The target is ATG10 from Phytophthora, a ubiquitin-like-conjugating enzyme of the autophagy pathway. The site lies toward the C-terminal end of the sequence shown and consists of helices, their neighboring loops and a little strand.

Target sequence: MRGSLSYEKFCMEADELVRRSHEVASKQEVGKDSCVATWEWRHGNRQHLDGDSYLVSTGNTRQYQVATILQPQNVKTALLEFHIVYHTIYQTPVLYFRALAVDGTPLPTSIITRHIQFPGSNSRSTFIAMEAHPVLGKPFSFLHPCETAAAMQLLQTQSCTAPMAQVPQYLLSWLSLVQPLTGISPLDYYSIR

The starting design is a helical minibinder of 63 residues: MKKEFKKIVKKAKKIVKEKGGELNADIFIHLFGQFLWKIPAKDFEEYEEEAEELFKEFEELLK

A model of the two together, with the target as the first chain:
């Protein structure tokens, strides 16, 4: 199927993303306001099954406003947790996410997702929904993968017509596709000097 | 759409300048996904020709 990848290929590319993210993060200067997102493997209890291993990035920050009676224009920091989970039916990565206050208190993700404008139709609210995390089994917000393969197919077409391009990594291209939601640029992993 | 492309290219040039690398086709491919976020999936086939034109425009910047 065009625009998809096997679980084996996903795992190979995920391994590289984990290594690159830590390598780049280890070279960043202390005290920078912006940090490169790092990725870690997590595993379920059935590692022989496709999709039981996934990537997690934590510590990603987003500002949001809280209105209270005492402080009507207060700005606070949310910690965003992003998961990259392989979907065995769509055969694409799928983004799952949640938001926490700095004290660990769960935040409704609608506070953060209200800033995201999706092209096309106002009815595209179906792109972000809630479902059980495929491995953890508890509710997470997710970006529905129904359009992912079509988008990746278009990106792969450009890769084939780019004679100076190296073989593009599916997962880094996929990160650019979801970057408006995550704020994580695949170019952050090119910053090694 | 062309306006968004110019913003992406400007960002790519800034990143490359800060990191000491060279602008290349891999950078374009890994930025182009953001452009697709603003295009409804029902229109992807319609935009394939525009995507090729934008890539050609980016290639001119590599020269």
């Amino acid at each position: 199927m065009r625009g998809s990848l096997s679980y084996e290929k996903f795992c190979m590319e995920a391994d590289e993303l984990v290594r690159r993210s830590h390598e780049v993060a280890s070279k960043q200067e202390v005290g920078k306001d912006s940090c490169v997102a790092t990725w870690e493997w997590r595993h379920g209890n059935r590692q022989h099954l496709d999709g039981d291993s996934y990537l997690v990035s934590t510590g990603n920050t987003r500002q949001y406003q809280v209105a209270t009676i005492l402080q009507p224009q207060n700005v606070k920091t949310a910690l965003l947790e992003f998961h990259i989970v392989y979907h065995t039916i769509y055969q694409t990565p799928v983004l799952y996410f949640r938001a926490l206050a700095v004290d660990g208190t769960p935040l409704p993700t609608s506070i953060i997702t209200r800033h995201i404008q999706f092209p096309g139709s106002n009815s595209r609210s179906t792109f972000i929904a809630m479902e059980a995390h495929p491995v953890l089994g508890k509710p997470f917000s997710f970006l529905h993968p129904c359009e992912t393969a079509a988008a990746m197919q278009l990106l792969q077409t450009q890769s084939c017509t780019a004679p100076m391009a190296q073989v593009p990594q599916y997962l880094l291209s996929w990160l650019s596709l979801v970057q408006p939601l995550t704020g994580i640029s695949p170019l952050d992993y090119y910053s090694i000097r | 759409m062309k306006k968004e492309f110019k913003k992406i290219v400007k960002k790519a040039k800034k990143i490359v300048k800060e990191k000491g690398g060279e602008l290349n086709a891999d950078i374009f491919i890994h930025l182009f996904g953001q452009f697709l976020w603003k295009i409804p999936a029902k229109d992807f086939e319609e935009y394939e020709e525009e995507a090729e034109e934008l890539f050609k425009e980016f290639e001119e910047l590599l020269k």

The structures and the changes in binding all come from computation, and none has been measured. Each trial modifies the parent sequence, meaning the best binder so far. Residues numbered above 100 belong to the target, and the rest to the binder.

The first trial makes two replacements in the binder's second helix: L31→E, where leucine rests on the target's L187, and F32→L, where phenylalanine meets L155. The pair is predicted to be tolerated, with no real gain, so the parent sequence stays. E31 finds no lasting partner, while L32 touches both L154 and L155. The contact made by L31 seems dispensable, and leucine probably preserves the nonpolar character needed at position 32.

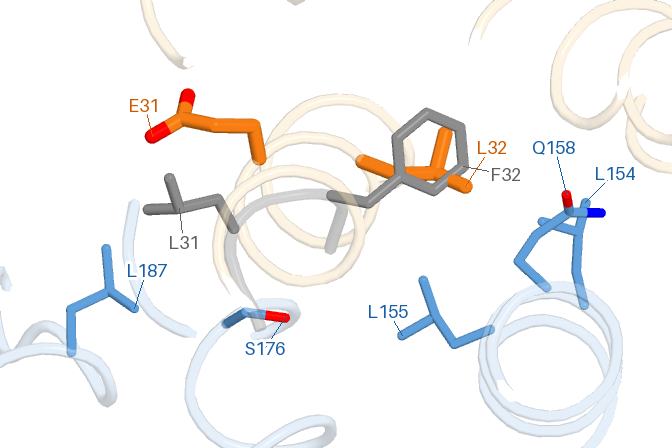
L31→E and F32→L near the target's L154, L155 and L187, with old side chains in gray, new ones in orange and target residues in blue. The close-ups each come from a single predicted structure, whose polar contacts are dashed; the text goes by what most predictions agree on, which may be fewer bonds.

Trial 2 combines I29→V in the second helix with F55→L in the third. I29 lies against S159, and F55 only grazes Q158 and T161. Predicted binding is about the same, and neither replacement is kept. V29 contacts L155 and Q158, while L55 brushes Q158. Both side chains shrink but remain hydrophobic, which may be why so little changes.

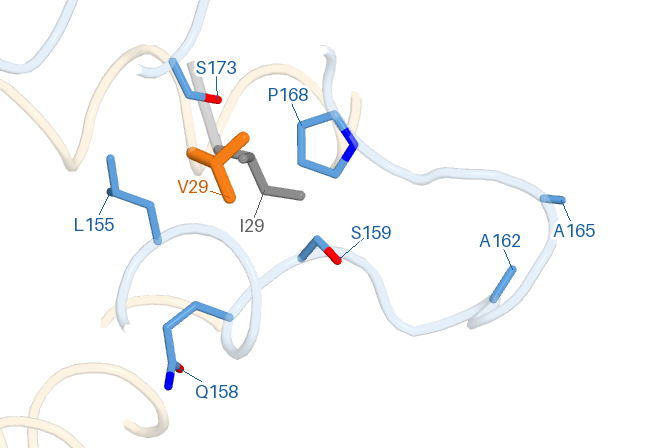
I29→V, with target residues including L155, Q158 and S159.

Trial 3 tests Q34→K. This second-helix glutamine hydrogen-bonds to Q179, and its backbone bonds to the backbone of S176. The replacement is predicted to be tolerated but brings no advantage, and the parent sequence stands. Lysine retains the backbone bond and lies along Q179 and P180, so contact from its long side chain may offset the lost bond to Q179.

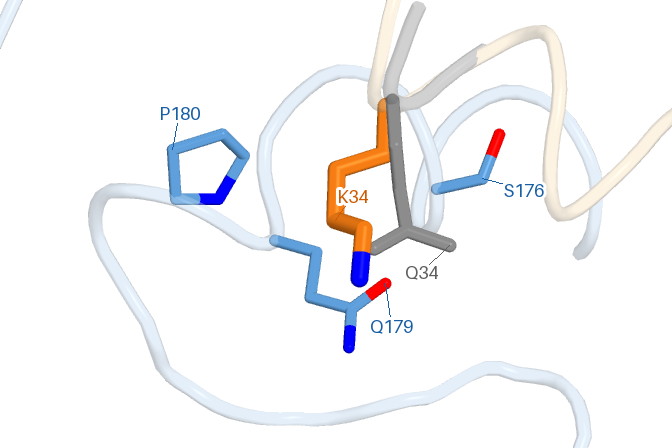
Q34→K beside the target's S176, Q179 and P180.

In trial 4, K38→I replaces a lysine at the end of the second helix that leans on the loop residue P119. Predicted binding is essentially unchanged, so lysine stays. The isoleucine meets F118 instead, a reasonable nonpolar partner, while a few contacts shift elsewhere. In this setting the positive charge does not appear to be necessary.

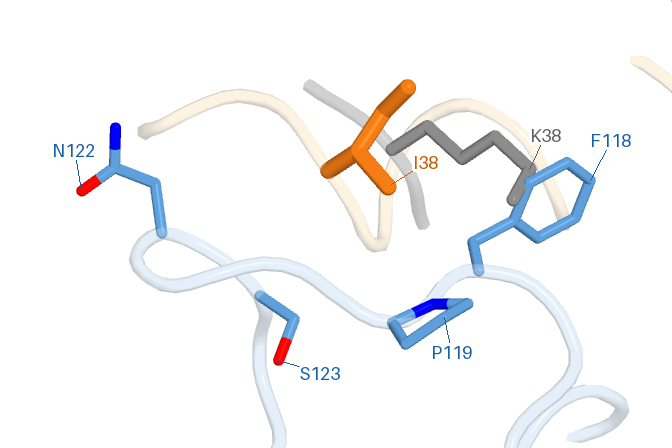
K38→I near the target's F118, P119, N122 and S123.

Trial 5 alters the third helix with F44→E and F55→I. F44 covers A150 and A151, whereas F55 sits at the fringe of Q158 and T161. The combination is predicted to impair binding and is dropped. The model cannot place this variant reliably, so there are no new contacts to read. A charge facing two alanines is a plausible cause, but the isoleucine could also contribute.

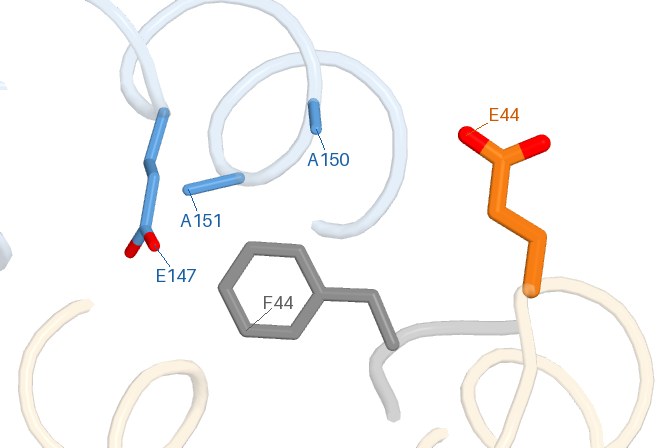
F44→E, overlaid on the parent's pose, with the target's E147, A150 and A151.

Trial 6 pairs L36→E with A41→D. L36, in the second helix, nestles among A151, L154 and L155, and A41, in the third, touches E147. Predicted binding is much weaker, with no dependable bound arrangement, and the variant is discarded. Either replacement could be responsible: one would put a carboxylate in a hydrophobic patch, and the other would bring a negative charge up to a glutamate.

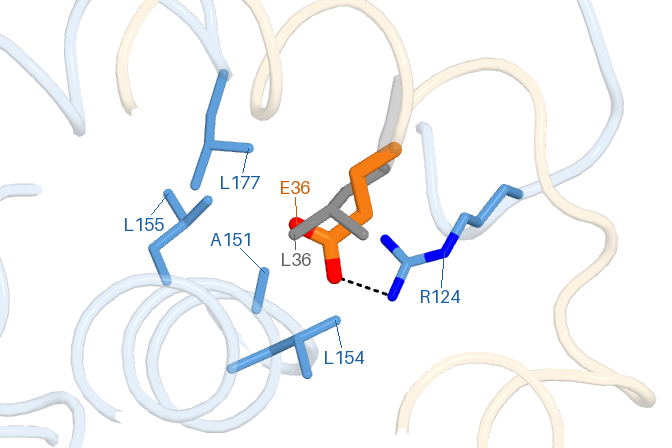
L36→E among target residues including A151, L154 and L155.

Trial 7 makes L23→G and F55→M. L23 is a loop residue with no persistent target contact, and F55 has only its light touch on Q158 and T161. Together they are predicted to be advantageous, and both enter the parent sequence. G23 still has no partner, and M55 just reaches Q158 and A162. Elsewhere H30 picks up L187, while other contacts, including the backbone bond from G33 to S176, disappear. These shifts do not explain the gain. Glycine may ease the loop's turn or methionine may fit better, but the trial cannot separate them.

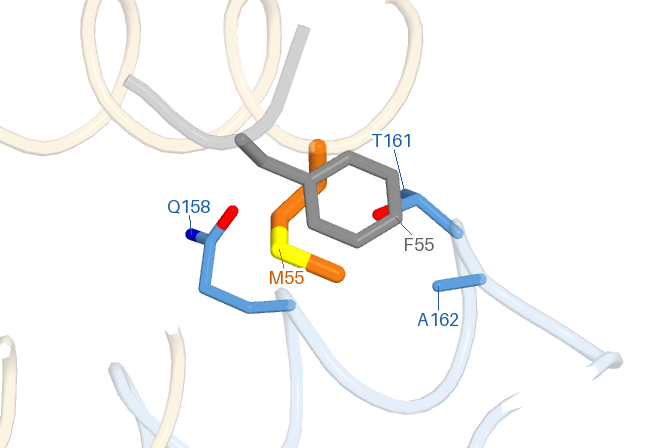
F55→M next to the target's Q158, T161 and A162.

Trial 8 turns to H30→F in the second helix. The histidine is surrounded by L172, S176, P186, L187 and Y190, and it hydrogen-bonds to Y190. This replacement is predicted to improve binding greatly and is carried forward. Phenylalanine gives up the hydrogen bond, keeps all those neighbors and adds S173. The pocket is lined largely by leucine, proline and tyrosine, so it probably rewards a nonpolar ring more than a polar one that is costly to strip of water.

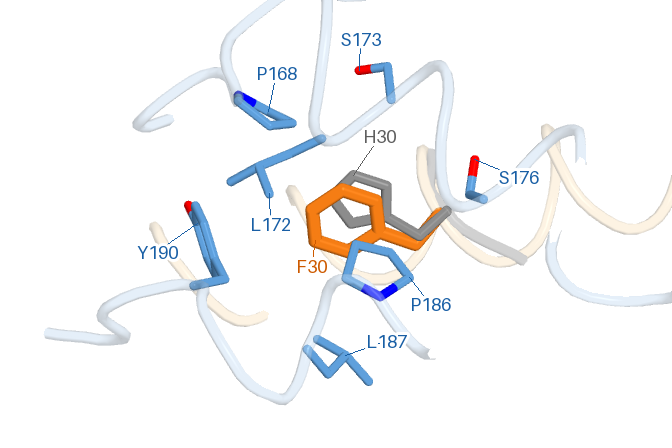
H30→F amid the target's P168, L172, S173, S176, P186, L187 and Y190.

Trial 9 changes two neighbors, W37→F and K38→V. The tryptophan spans I116, F118, R124, L143, P180 and L181, while the lysine skims P119. The pair is predicted to be very damaging and is not retained. F37 keeps much of the same pocket and gains L177, but loses F118 and R124. V38 contacts F118. Since the similar isoleucine was tolerated at position 38 earlier, suspicion falls on the smaller ring at 37, though it is not tested alone.

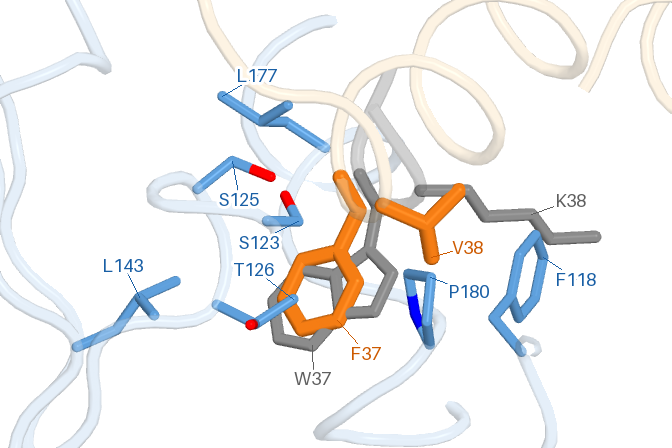
W37→F and K38→V, with target residues including F118, L143, L177 and P180.

Trial 10 introduces I27→H and revisits Q34→K, both in the second helix. I27 has only glancing contact with L187 and I192, and Q34 touches and hydrogen-bonds to Q179. Predicted binding is stronger, and the variant becomes the parent sequence. H27 settles against L187, and K34 lies along Q179 and P180 with a backbone bond to S176. Farther off, the binder's E59 gains contact with A162 and hydrogen bonds to the backbone of M164 and A165, while several contacts with Q158 vanish. This suggests a small repositioning of the binder. Q34→K was neutral alone, but in a different parent sequence, so the credit cannot go to histidine with certainty.

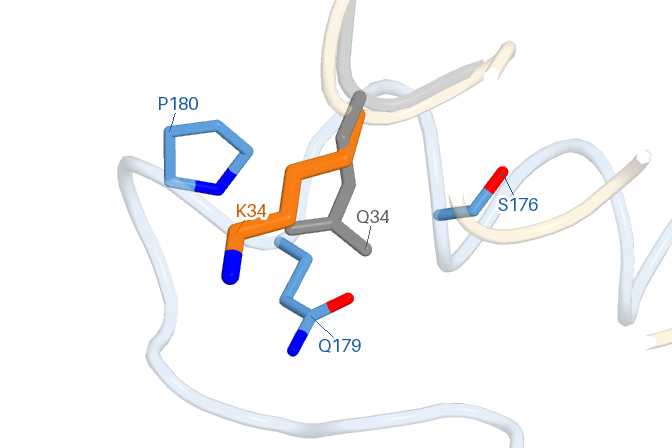
Q34→K shown with the target's S176, Q179 and P180.

Trial 11 installs tyrosines through F32→Y and E52→Y. F32 sits against L154 and L155, and E52, in the third helix, lightly contacts Q158 and T161. The replacements are predicted to impair binding severely and are set aside. No trustworthy complex emerges. A hydroxyl beside the leucines could be unfavorable, as could a bulky ring at position 52, and this trial alone cannot tell which matters.

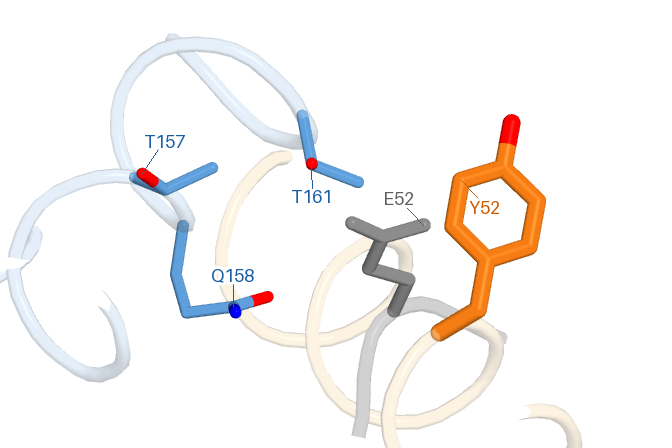
E52→Y, superimposed on the parent's pose, near the target's T157, Q158 and T161.

Trial 12 tries K38→D, at a point where the lysine only brushes N122 and S123. Predicted binding is far weaker, so lysine remains. Aspartate makes faint contact with P119, S121 and N122, and more distant contacts slip: D26 and F30 lose P168, and E59 loses A162. The local contacts do not account for so large a drop. With isoleucine tolerated earlier, the trouble may be aspartate's negative charge or its poor fit to a helix.

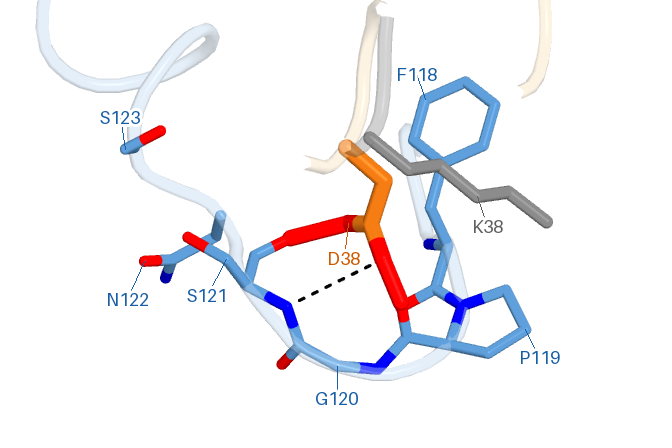
K38→D beside the target loop running from F118 to S123.

Trial 13 takes E52→Y by itself, replacing the glutamate at the edge of Q158 and T161. It is predicted to be highly damaging and is left out. The binder's placement is uncertain, and the glutamate's sparse contacts offer little explanation; tyrosine may crowd the target or disturb the binder's own fold. This replacement is enough to produce a loss like that in trial 11, which leaves the effect of F32→Y unknown.

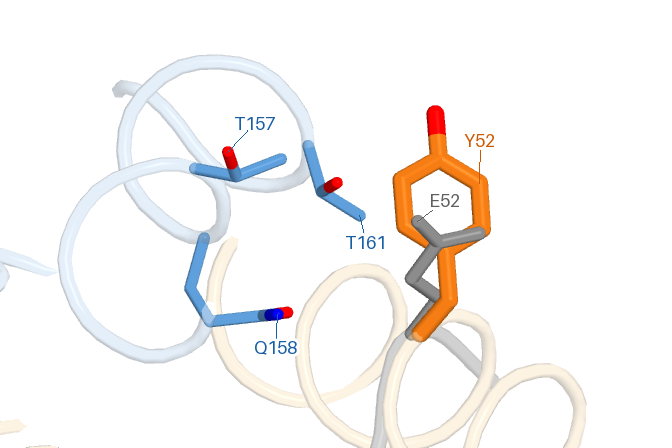
E52→Y as a single replacement, laid over the parent's pose with the target's T157, Q158 and T161.

Trial 14 makes W37→L. The tryptophan now contacts I116, R124, S125, L143, P180 and L181, and its backbone bonds to that of R124. Predicted binding falls sharply, and tryptophan is retained. The model finds no convincing way to dock the variant. Leucine is hydrophobic but probably too small to span this broad pocket, a reading that also fits the loss seen with phenylalanine in trial 9.

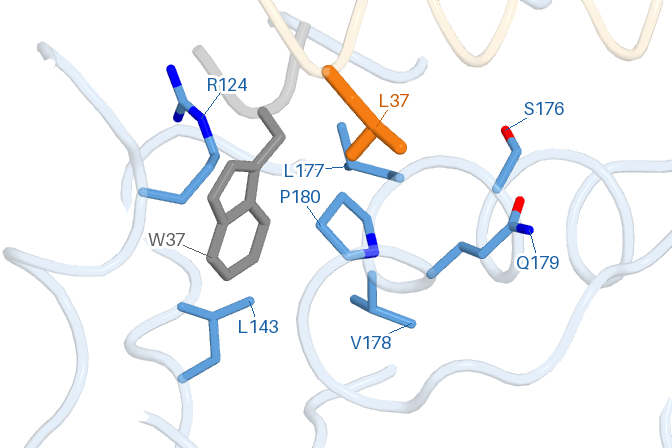
W37→L, placed on the parent's pose, with target residues including R124, L143 and P180.

Trial 15 applies F30→H to the ring enclosed by P168, L172, S173, S176, P186, L187 and Y190. The replacement is predicted to impair binding greatly, and phenylalanine stays. Histidine forms hydrogen bonds to S176 and Q179 but loses P168, L172, S173 and Y190, and the binder's D26 also lets go of P168 and Y190. As in trial 8, filling this pocket with a nonpolar ring seems to be worth more than polar bonds.

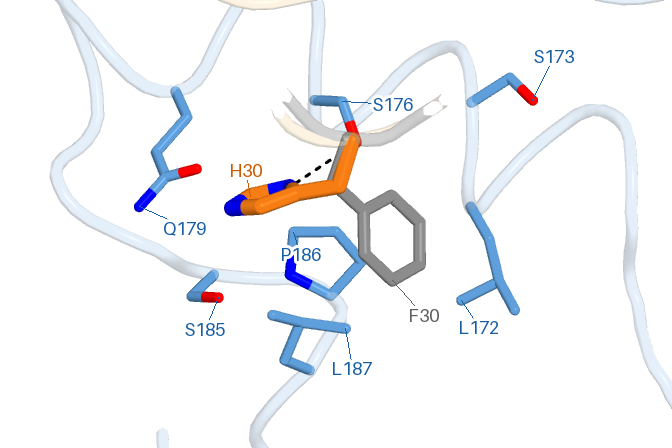
F30→H among target residues including L172, S176, Q179, P186 and L187.

Trial 16 combines L36→F and K38→Y. L36 fits against A151, L154 and L155 and makes a backbone hydrogen bond to R124, while K38 lies just within reach of N122 and S123. Predicted binding is much weaker, and neither is adopted. There is no reliable structure to inspect. Larger rings on both sides of W37 might overcrowd the interface, but either one could be the cause.

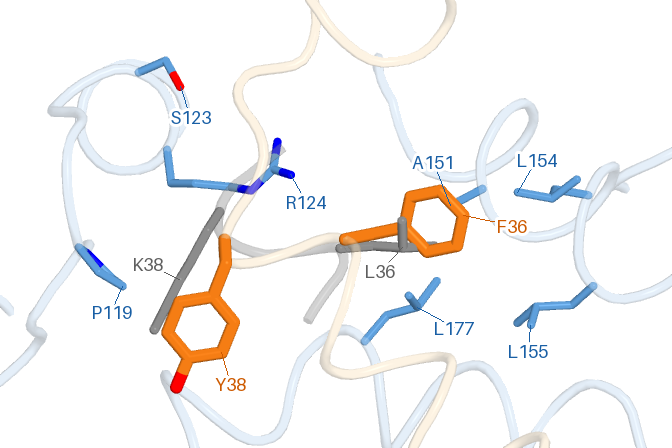
L36→F and K38→Y, with target residues including P119, R124, A151, L154 and L155.

The best design overall comes from trial 10 and carries L23→G, I27→H, H30→F, Q34→K and F55→M. Its modelled interface is confident, and its predicted binding is far stronger than that of the starting design.

Its sequence is: MKKEFKKIVKKAKKIVKEKGGEGNADHFIFLFGKFLWKIPAKDFEEYEEEAEELMKEFEELLK

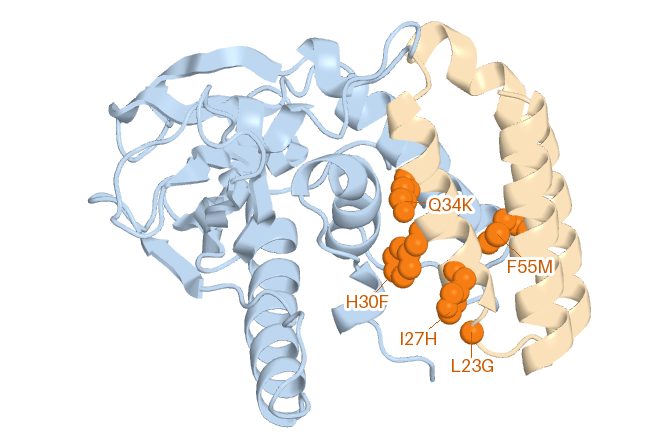
The whole final complex, with the target in pale blue, the binder in pale orange and side chains that differ from the start as orange spheres.

The predictions favor a binder anchored by two aromatic residues on its second helix. Position 30 does best with phenylalanine in the pocket around the target's L172, P186, L187 and Y190, and position 37 with tryptophan among I116, L143, P180 and L181. Alongside them, F32, L36 and F44 cover the target helix bearing A150, A151, L154 and L155. Hydrophobic side chains seem to suit this patch, although these positions were only changed in pairs. Backbone hydrogen bonds to R124, S176 and E147, and bonds from E59 to the backbone of M164 and A165, supplement the packing. G23 with M55, and H27 with K34, are favored as pairs.

The clearest things to avoid, according to the predictions, are histidine at 30, leucine in place of W37, aspartate at 38 and tyrosine at 52. Paired replacements also caution against phenylalanine at 37, acidic residues at 36, 41 and 44, and added bulk on both sides of W37. Positions 29 and 31 appear more forgiving, but light contact alone is no guarantee of freedom, as positions 38 and 52 show.